# Minibinder variants against UPF0102 protein Clim_0016

The target is UPF0102 protein Clim_0016 from *Chlorobium limicola*.

Target sequence: MDHDPHSLGRQGELLAAEYLAGKGYRIIVRNYRHRRNEIDIIAFDGRTLCFIEVKTRGSLEKGHPVESVTPQKQKEIIKAARSYLLTLENREPDCRFDVIAILADAMDNDRIRSFTIEHFIDAFWEETG

Starting binder sequence: MKEREEYTITVPPLSDEQGEDVLNFFREWLEGRPALDIFIFDDAETGLVRVIVDIDEAATPADERYRDRVVAELTELLNR

The two are predicted to dock like this:
Amino acid sequence: MDHDPHSLGRQGELLAAEYLAGKGYRIIVRNYRHRRNEIDIIAFDGRTLCFIEVKTRGSLEKGHPVESVTPQKQKEIIKAARSYLLTLENREPDCRFDVIAILADAMDNDRIRSFTIEHFIDAFWEETG
Amino acid sequence: MKEREEYTITVPPLSDEQGEDVLNFFREWLEGRPALDIFIFDDAETGLVRVIVDIDEAATPADERYRDRVVAELTELLNR
Repeated sequence: MDHDPHSLGRQGELLAAEYLAGKGYRIIVRNYRHRRNEIDIIAFDGRTLCFIEVKTRGSLEKGHPVESVTPQKQKEIIKAARSYLLTLENREPDCRFDVIAILADAMDNDRIRSFTIEHFIDAFWEETG
Repeated sequence: MKEREEYTITVPPLSDEQGEDVLNFFREWLEGRPALDIFIFDDAETGLVRVIVDIDEAATPADERYRDRVVAELTELLNR
């Protein structure tokens, strides 16, 4: 049997991207990485720049997906977002941090056959002075 | 302050094997090299991967020569 080209996490990211596009988001960048920090999806929701973390889990995993984005992970995502924003010199969009949770309801040979998507808008934020 | 210099490499989407090779490349070639920075992402507009190799404005000529080697090696790795 041929290798499945995508891990569970990668499959979830593709599903999230399709979901966002279907909702009218304009996806700009995927798999952004700078140093040790990464962001799964960067997209516009209208004029708002959204930094989106995708959490994919199988049916056997427990816990609320938003809770799995720990304070440390939130800090890492915020650092990555800051690095991206520096590339936008003279652009100051409103920003938002979202979490998309994908629960794989059924798998077939390591492929997601059915799933549930929850989109947690404004799931965490950068504290400002 | 000097303007930062960057080189951009644009390639088709990476296979999982290429993705792993890129991570190994970063570990091998960037350790101990604070003057170099690399950004990698999938550009949604083009459907292509962009890799930006950036160098600190305070970089030495030796850092610049190393940057040139990094760019050459990374370009070859990404285009195989």

All structures and effects on binding described here are computed, and none has been tested experimentally.

## Asp37Ala and Glu45Tyr

With Asp37Ala and Glu45Tyr on the binder, predicted binding is far below that of the starting design. Asp37, on the binder's second strand, packs against and hydrogen-bonds to target His34 and forms a salt bridge with target Arg35, while binder loop residue Glu45 only grazes target Ile28. The mutant cannot be placed reliably on the target. Losing the Asp37 carboxylate is the likelier cause, though the changes are not separated.

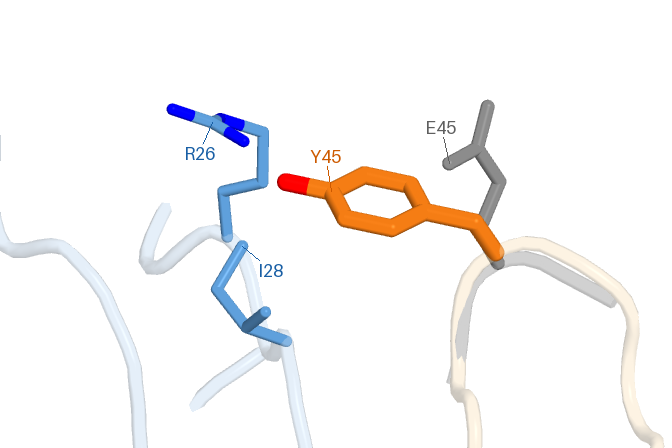
Glu45Tyr, overlaid on the earlier pose near target Arg26 and Ile28, with the old side chain gray, the new one orange and target residues blue. Here and below, any dashes link polar atoms that lie close in one sampled model; only those that persist from model to model count as bonds in the text.

## Phe41Arg

Phe41Arg is predicted to weaken binding greatly. Phe41, also on the second strand, rests against target Val29 and Tyr32, and with arginine the model finds no dependable binding mode. A flexible, charged side chain probably suits this nonpolar patch poorly.

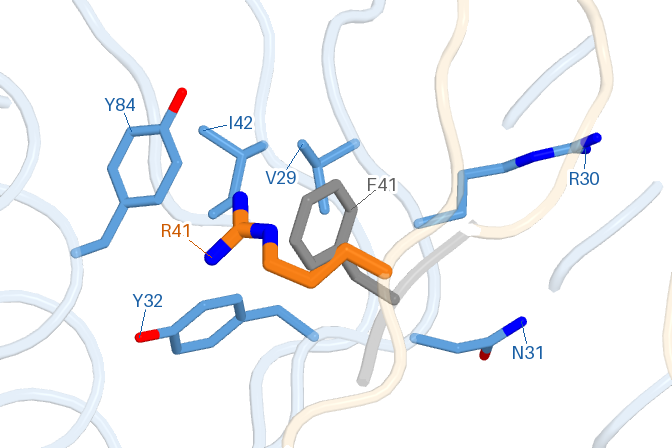
Phe41Arg, overlaid on the earlier pose, with target Val29, Tyr32 and their neighbors.

## Phe39Val

In the Phe39Val mutant, the modeled interaction is much stronger. On the second strand, Phe39 contacts only target His34, whereas valine meets both His34 and Tyr32. Its compact, branched side chain favors strand geometry and may let the two proteins fit more closely. This mutant becomes the current lead.

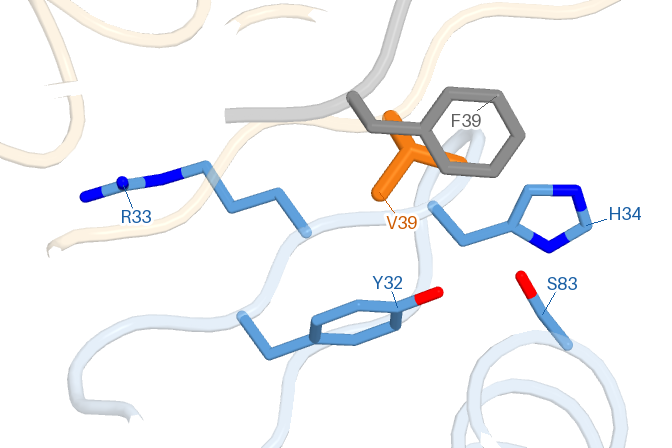
Phe39Val with target Tyr32, Arg33, His34 and Ser83.

## Leu14Glu

The Leu14Glu mutant is expected to bind less tightly than the current lead. The backbone of binder Leu14 hydrogen-bonds to target Arg33, but glutamate keeps no lasting contact. Since the lost bond belongs to the backbone, the leucine side chain may help by holding its loop in position.

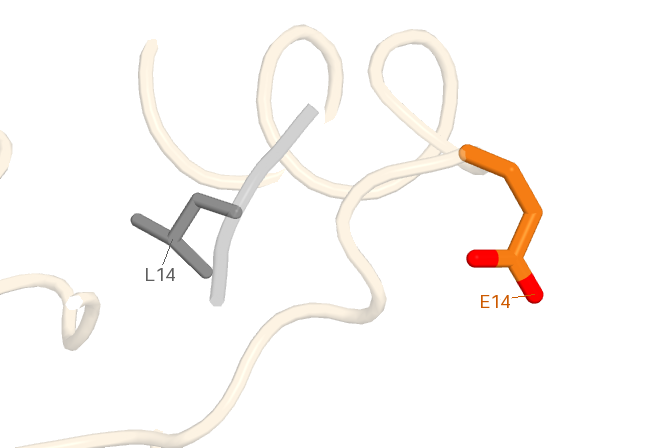
Leu14Glu, with the old binder overlaid on the new pose.

## Gly19Val

The Gly19Val mutant is predicted to bind about as well as the current lead and is not kept. Glycine, in the binder's first helix, only brushes target Arg33, and valine's added bulk finds no consistent partner.

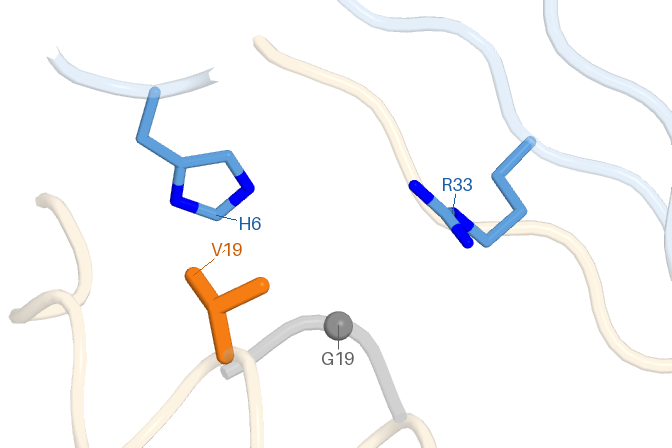
Gly19Val with target His6 and Arg33.

## Ile38Gln and Ile40Gln

With Ile38Gln and Ile40Gln, computed binding falls sharply. On the second strand, Ile38 lightly touches target Arg33, His34 and Arg35, and Ile40 pairs backbone to backbone with that same Arg33. The mutant has no reliable docked position. Glutamine could make the same backbone bond, so the isoleucines may matter for keeping the strand in shape.

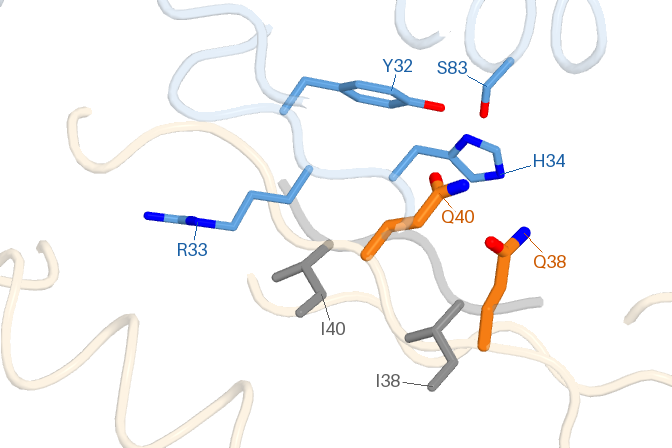
Ile38Gln and Ile40Gln, overlaid on the earlier pose, with target Tyr32, Arg33, His34 and Ser83.

## Arg27Asp and Asp54Met

Together, Arg27Asp and Asp54Met are predicted to strengthen binding. In the binder's first helix, Arg27 has no persistent target contact, whereas aspartate forms a salt bridge with target Arg36. Position 54, on the third strand, has no stable contact before or after. The new charge pair is a plausible explanation, but neither change is tested alone. Both enter the current lead.

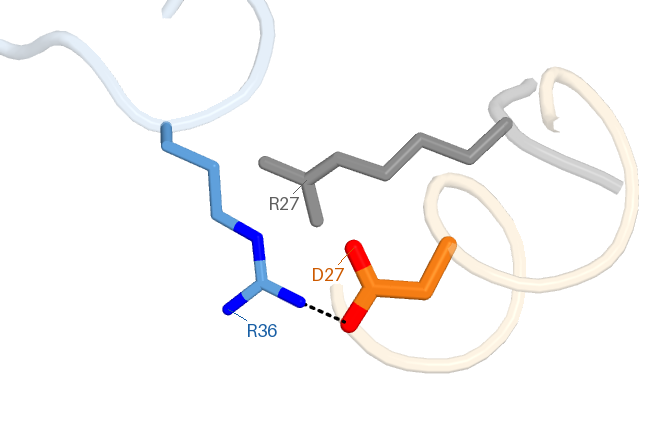
Arg27Asp near target Arg36, with the old binder overlaid on the new pose.

## Ile40Asp

In the Ile40Asp mutant, the modeled interaction is greatly weakened. Ile40 makes a backbone hydrogen bond with target Arg33, and with aspartate no trustworthy complex emerges. Aspartate is charged and a poor strand former. As with glutamine earlier, a polar side chain here may undermine the strand that presents this bond.

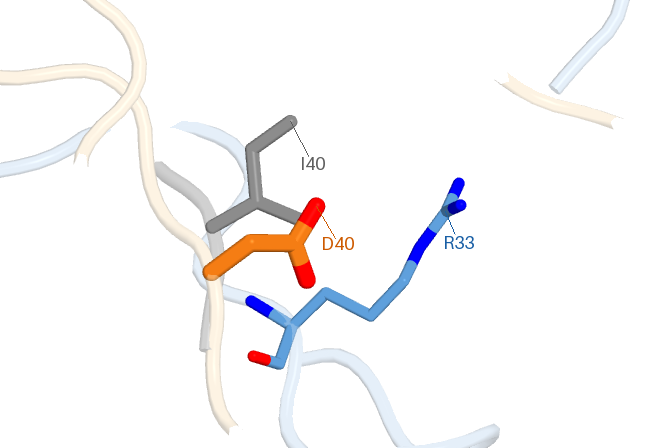
Ile40Asp with target Arg33.

## Asp37Gln

Taken alone, Asp37Gln is expected to loosen binding. Glutamine gives up the hydrogen bond to target His34 and the salt bridge with target Arg35, and only skims the histidine. Binder Glu20, Leu23 and Asn24 gain contacts with target Arg36, but these apparently do not make up for the short, negative side chain.

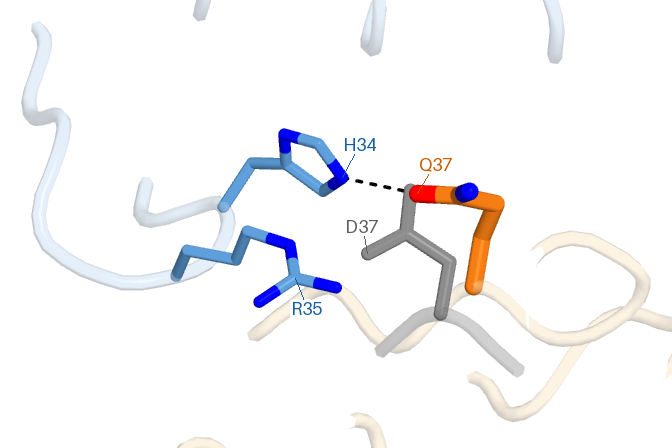
Asp37Gln with target His34 and Arg35.

## Glu6Leu

The Glu6Leu mutant is predicted to bind better. On the binder's first strand, Glu6 scarcely reaches Leu86 and Thr87 in a target helix. Leucine settles against Thr87, and binder Arg4 now contacts target Leu86. A nonpolar side chain probably suits this surface better than a carboxylate does. The change joins the current lead.

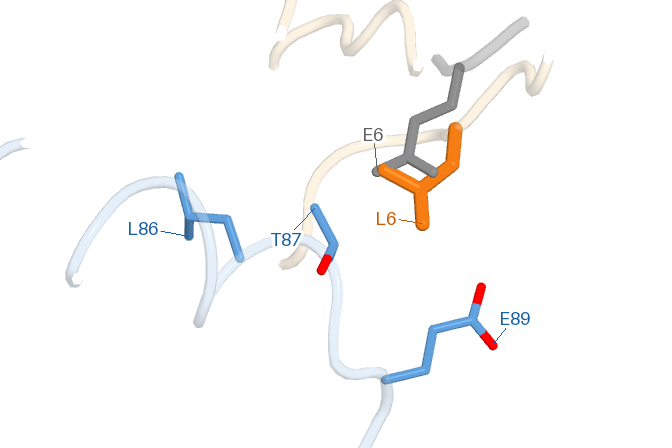
Glu6Leu with target Leu86, Thr87 and Glu89.

## Asp16Arg

With Asp16Arg, predicted binding drops steeply. Asp16, in the binder's first helix, pairs with target Arg10 in the starting design, but in the current lead it lies near the similarly charged target Asp2. Arginine brings a positive charge close to target Arg10 instead. Binder Leu6 also loses target Thr87, and binder Glu45 loses a salt bridge with target Arg26, suggesting that repulsion shifts the whole binder.

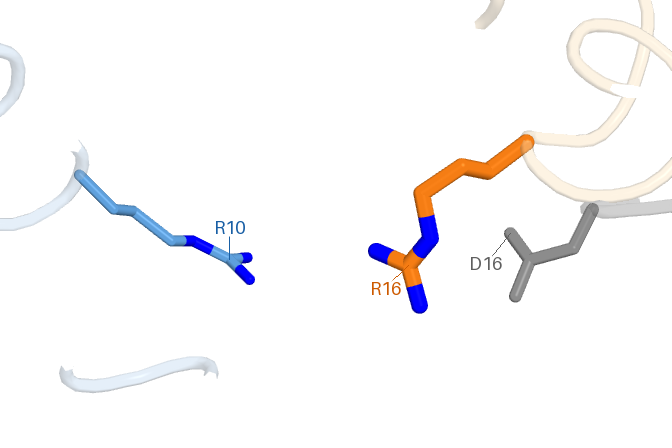
Asp16Arg near target Arg10, with the old binder overlaid on the new pose.

## Asp16Asn and Glu45Lys

In the mutant with Asp16Asn and Glu45Lys, the modeled interaction is roughly preserved. Asparagine removes the negative charge near target Asp2, lysine breaks the salt bridge with target Arg26, and neither holds a contact of its own. The effects may cancel, or both may be small. Neither change is kept.

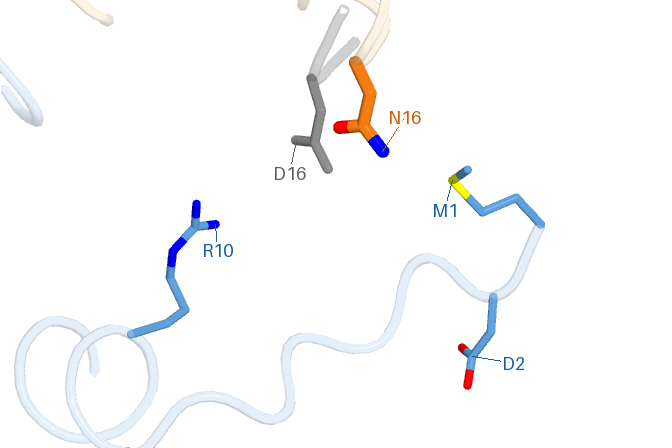
Asp16Asn with target Met1, Asp2 and Arg10.

## Glu45Leu

The Glu45Leu mutant is expected to bind about as tightly as the current lead, which stays in place. Leucine trades the salt bridge with target Arg26 for a glancing contact with target Ile28, so that charge pair seems dispensable.

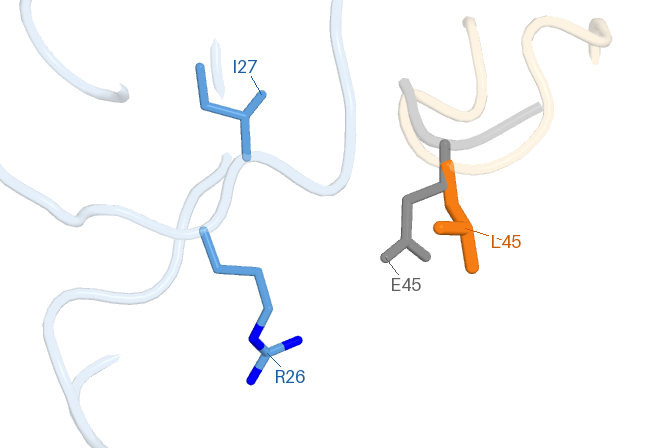
Glu45Leu with target Arg26 and Ile27.

## Asp37Leu and Ile38Asp

The mutant carrying Asp37Leu and Ile38Asp is predicted to bind far worse, and its placement on the target is uncertain. Leucine cannot reproduce the polar bonds of Asp37 to target His34 and Arg35, and aspartate replaces a nonpolar strand residue that makes only light contact. Moving the negative charge one place along the strand does not appear to preserve its role.

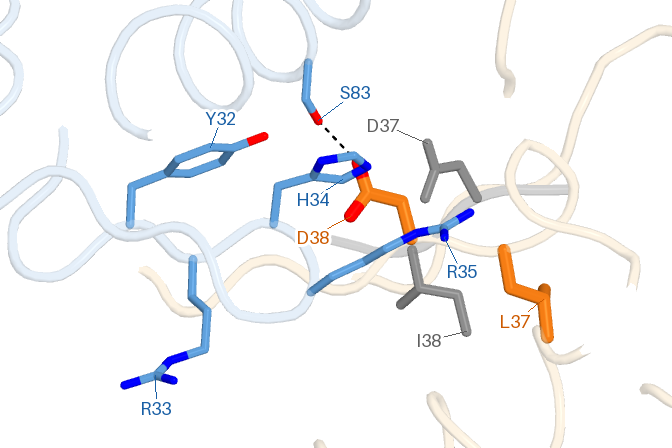
Asp37Leu and Ile38Asp, overlaid on the earlier pose, with target Arg33, His34, Arg35 and their neighbors.

## Val39Phe

Val39Phe, which restores the starting residue, is predicted to weaken binding. The ring keeps valine's contacts with target Tyr32 and His34 and adds target Ser83 and Thr87, while binder Arg4 gains a hydrogen bond to the backbone of target Leu86. These contacts do not explain the decline, but both comparisons at position 39 favor valine, which stays.

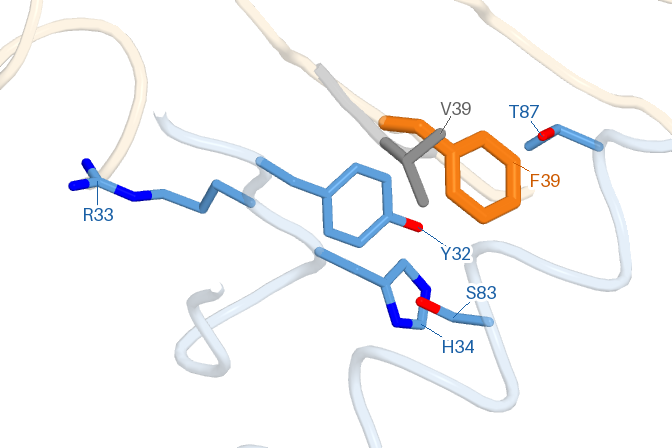
Val39Phe with target Tyr32, Arg33, His34, Ser83 and Thr87.

## Asp42His and Ala44Tyr

With Asp42His and Ala44Tyr, the modeled interaction is much weaker. Position 42 on the second strand and position 44 in the following loop keep their backbone bonds to target Arg30 and Ile28, respectively. Histidine loses the hydrogen bond to target Asn31, while tyrosine extends alanine's packing on target Ile27 and Ile28 to Arg30. Binder Leu6 and Glu45 also lose target Thr87 and Arg26. The larger side chains may tilt the binder, though their separate effects are unknown.

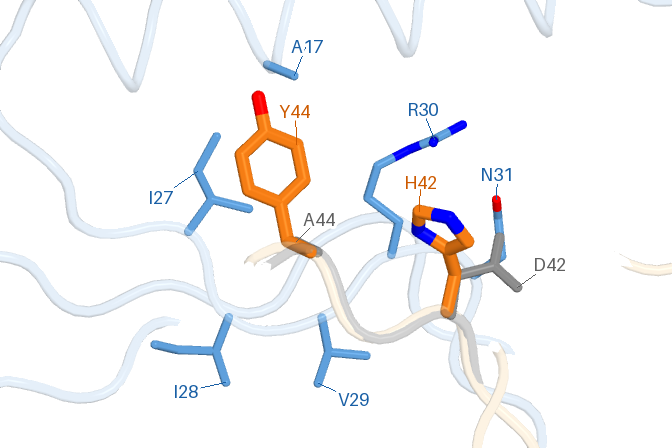
Asp42His and Ala44Tyr with target Ile27, Ile28, Arg30, Asn31 and their neighbors.

## Thr10Ile

Taken alone, Thr10Ile is expected to leave binding about the same, and it is not carried forward. Neither side chain at this first-strand position stays in contact with the target.

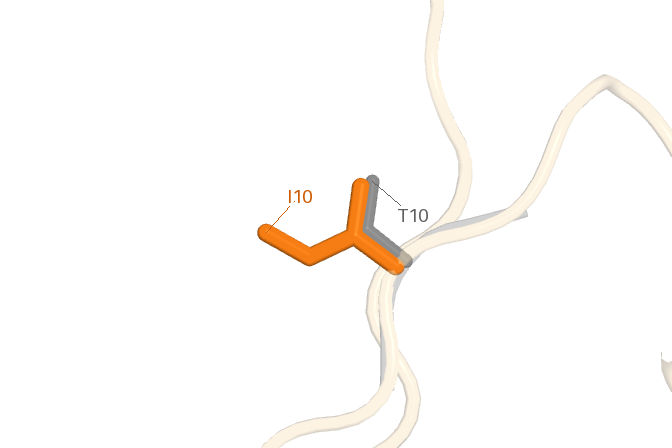
Thr10Ile on the binder.

## Glu3Val

The Glu3Val mutant is predicted to bind better and becomes the current lead. Glu3, in the binder's N-terminal loop, has no stable partner, whereas valine packs against target Leu86. Binder Arg4 gives up its contact with that leucine, and binder Leu6 gains one with target Glu89. Valine probably gives target Leu86 a better nonpolar partner.

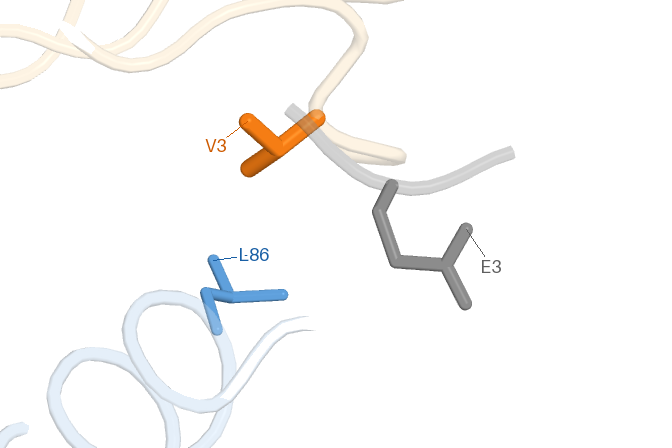
Glu3Val with target Leu86.

## The final design and what the target favors

The best design carries Glu3Val, Glu6Leu, Arg27Asp, Phe39Val and Asp54Met. Its predicted binding is far better than that of the starting design, and its interface is modeled with confidence.

Final binder sequence: MKVRELYTITVPPLSDEQGEDVLNFFDEWLEGRPALDIVIFDDAETGLVRVIVMIDEAATPADERYRDRVVAELTELLNR

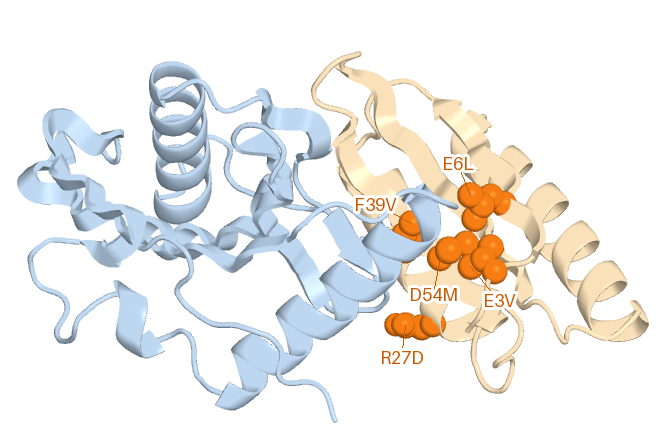
The final complex, with the target pale blue, the binder pale orange and side chains that differ from the start as orange spheres.

The predictions favor a binder that pairs with an exposed target strand, with the backbones of binder positions 40, 42 and 44 bonding to target Arg33, Arg30 and Ile28. Along this stretch, they favor aspartate at 37 for target His34 and Arg35, valine over phenylalanine at 39, a nonpolar strand former at 40, and phenylalanine at 41 for target Val29 and Tyr32. Binder Ile38, Asp42 and Ala44 also look worth keeping, although each is changed only alongside another residue.

Around that strand, the models favor nonpolar side chains at binder positions 3 and 6, facing target Leu86 and Thr87. Binder Asp27 and Met54 are favored as a pair, and in the final model they meet target Arg36 and Leu86, respectively. Binder positions 10, 19 and 45 appear more tolerant.

The predictions argue against polar replacements for the nonpolar residues of the second strand, loss of the charge at 37, combined bulk at 42 and 44, glutamate at 14, and a positive charge at 16 near target Arg10.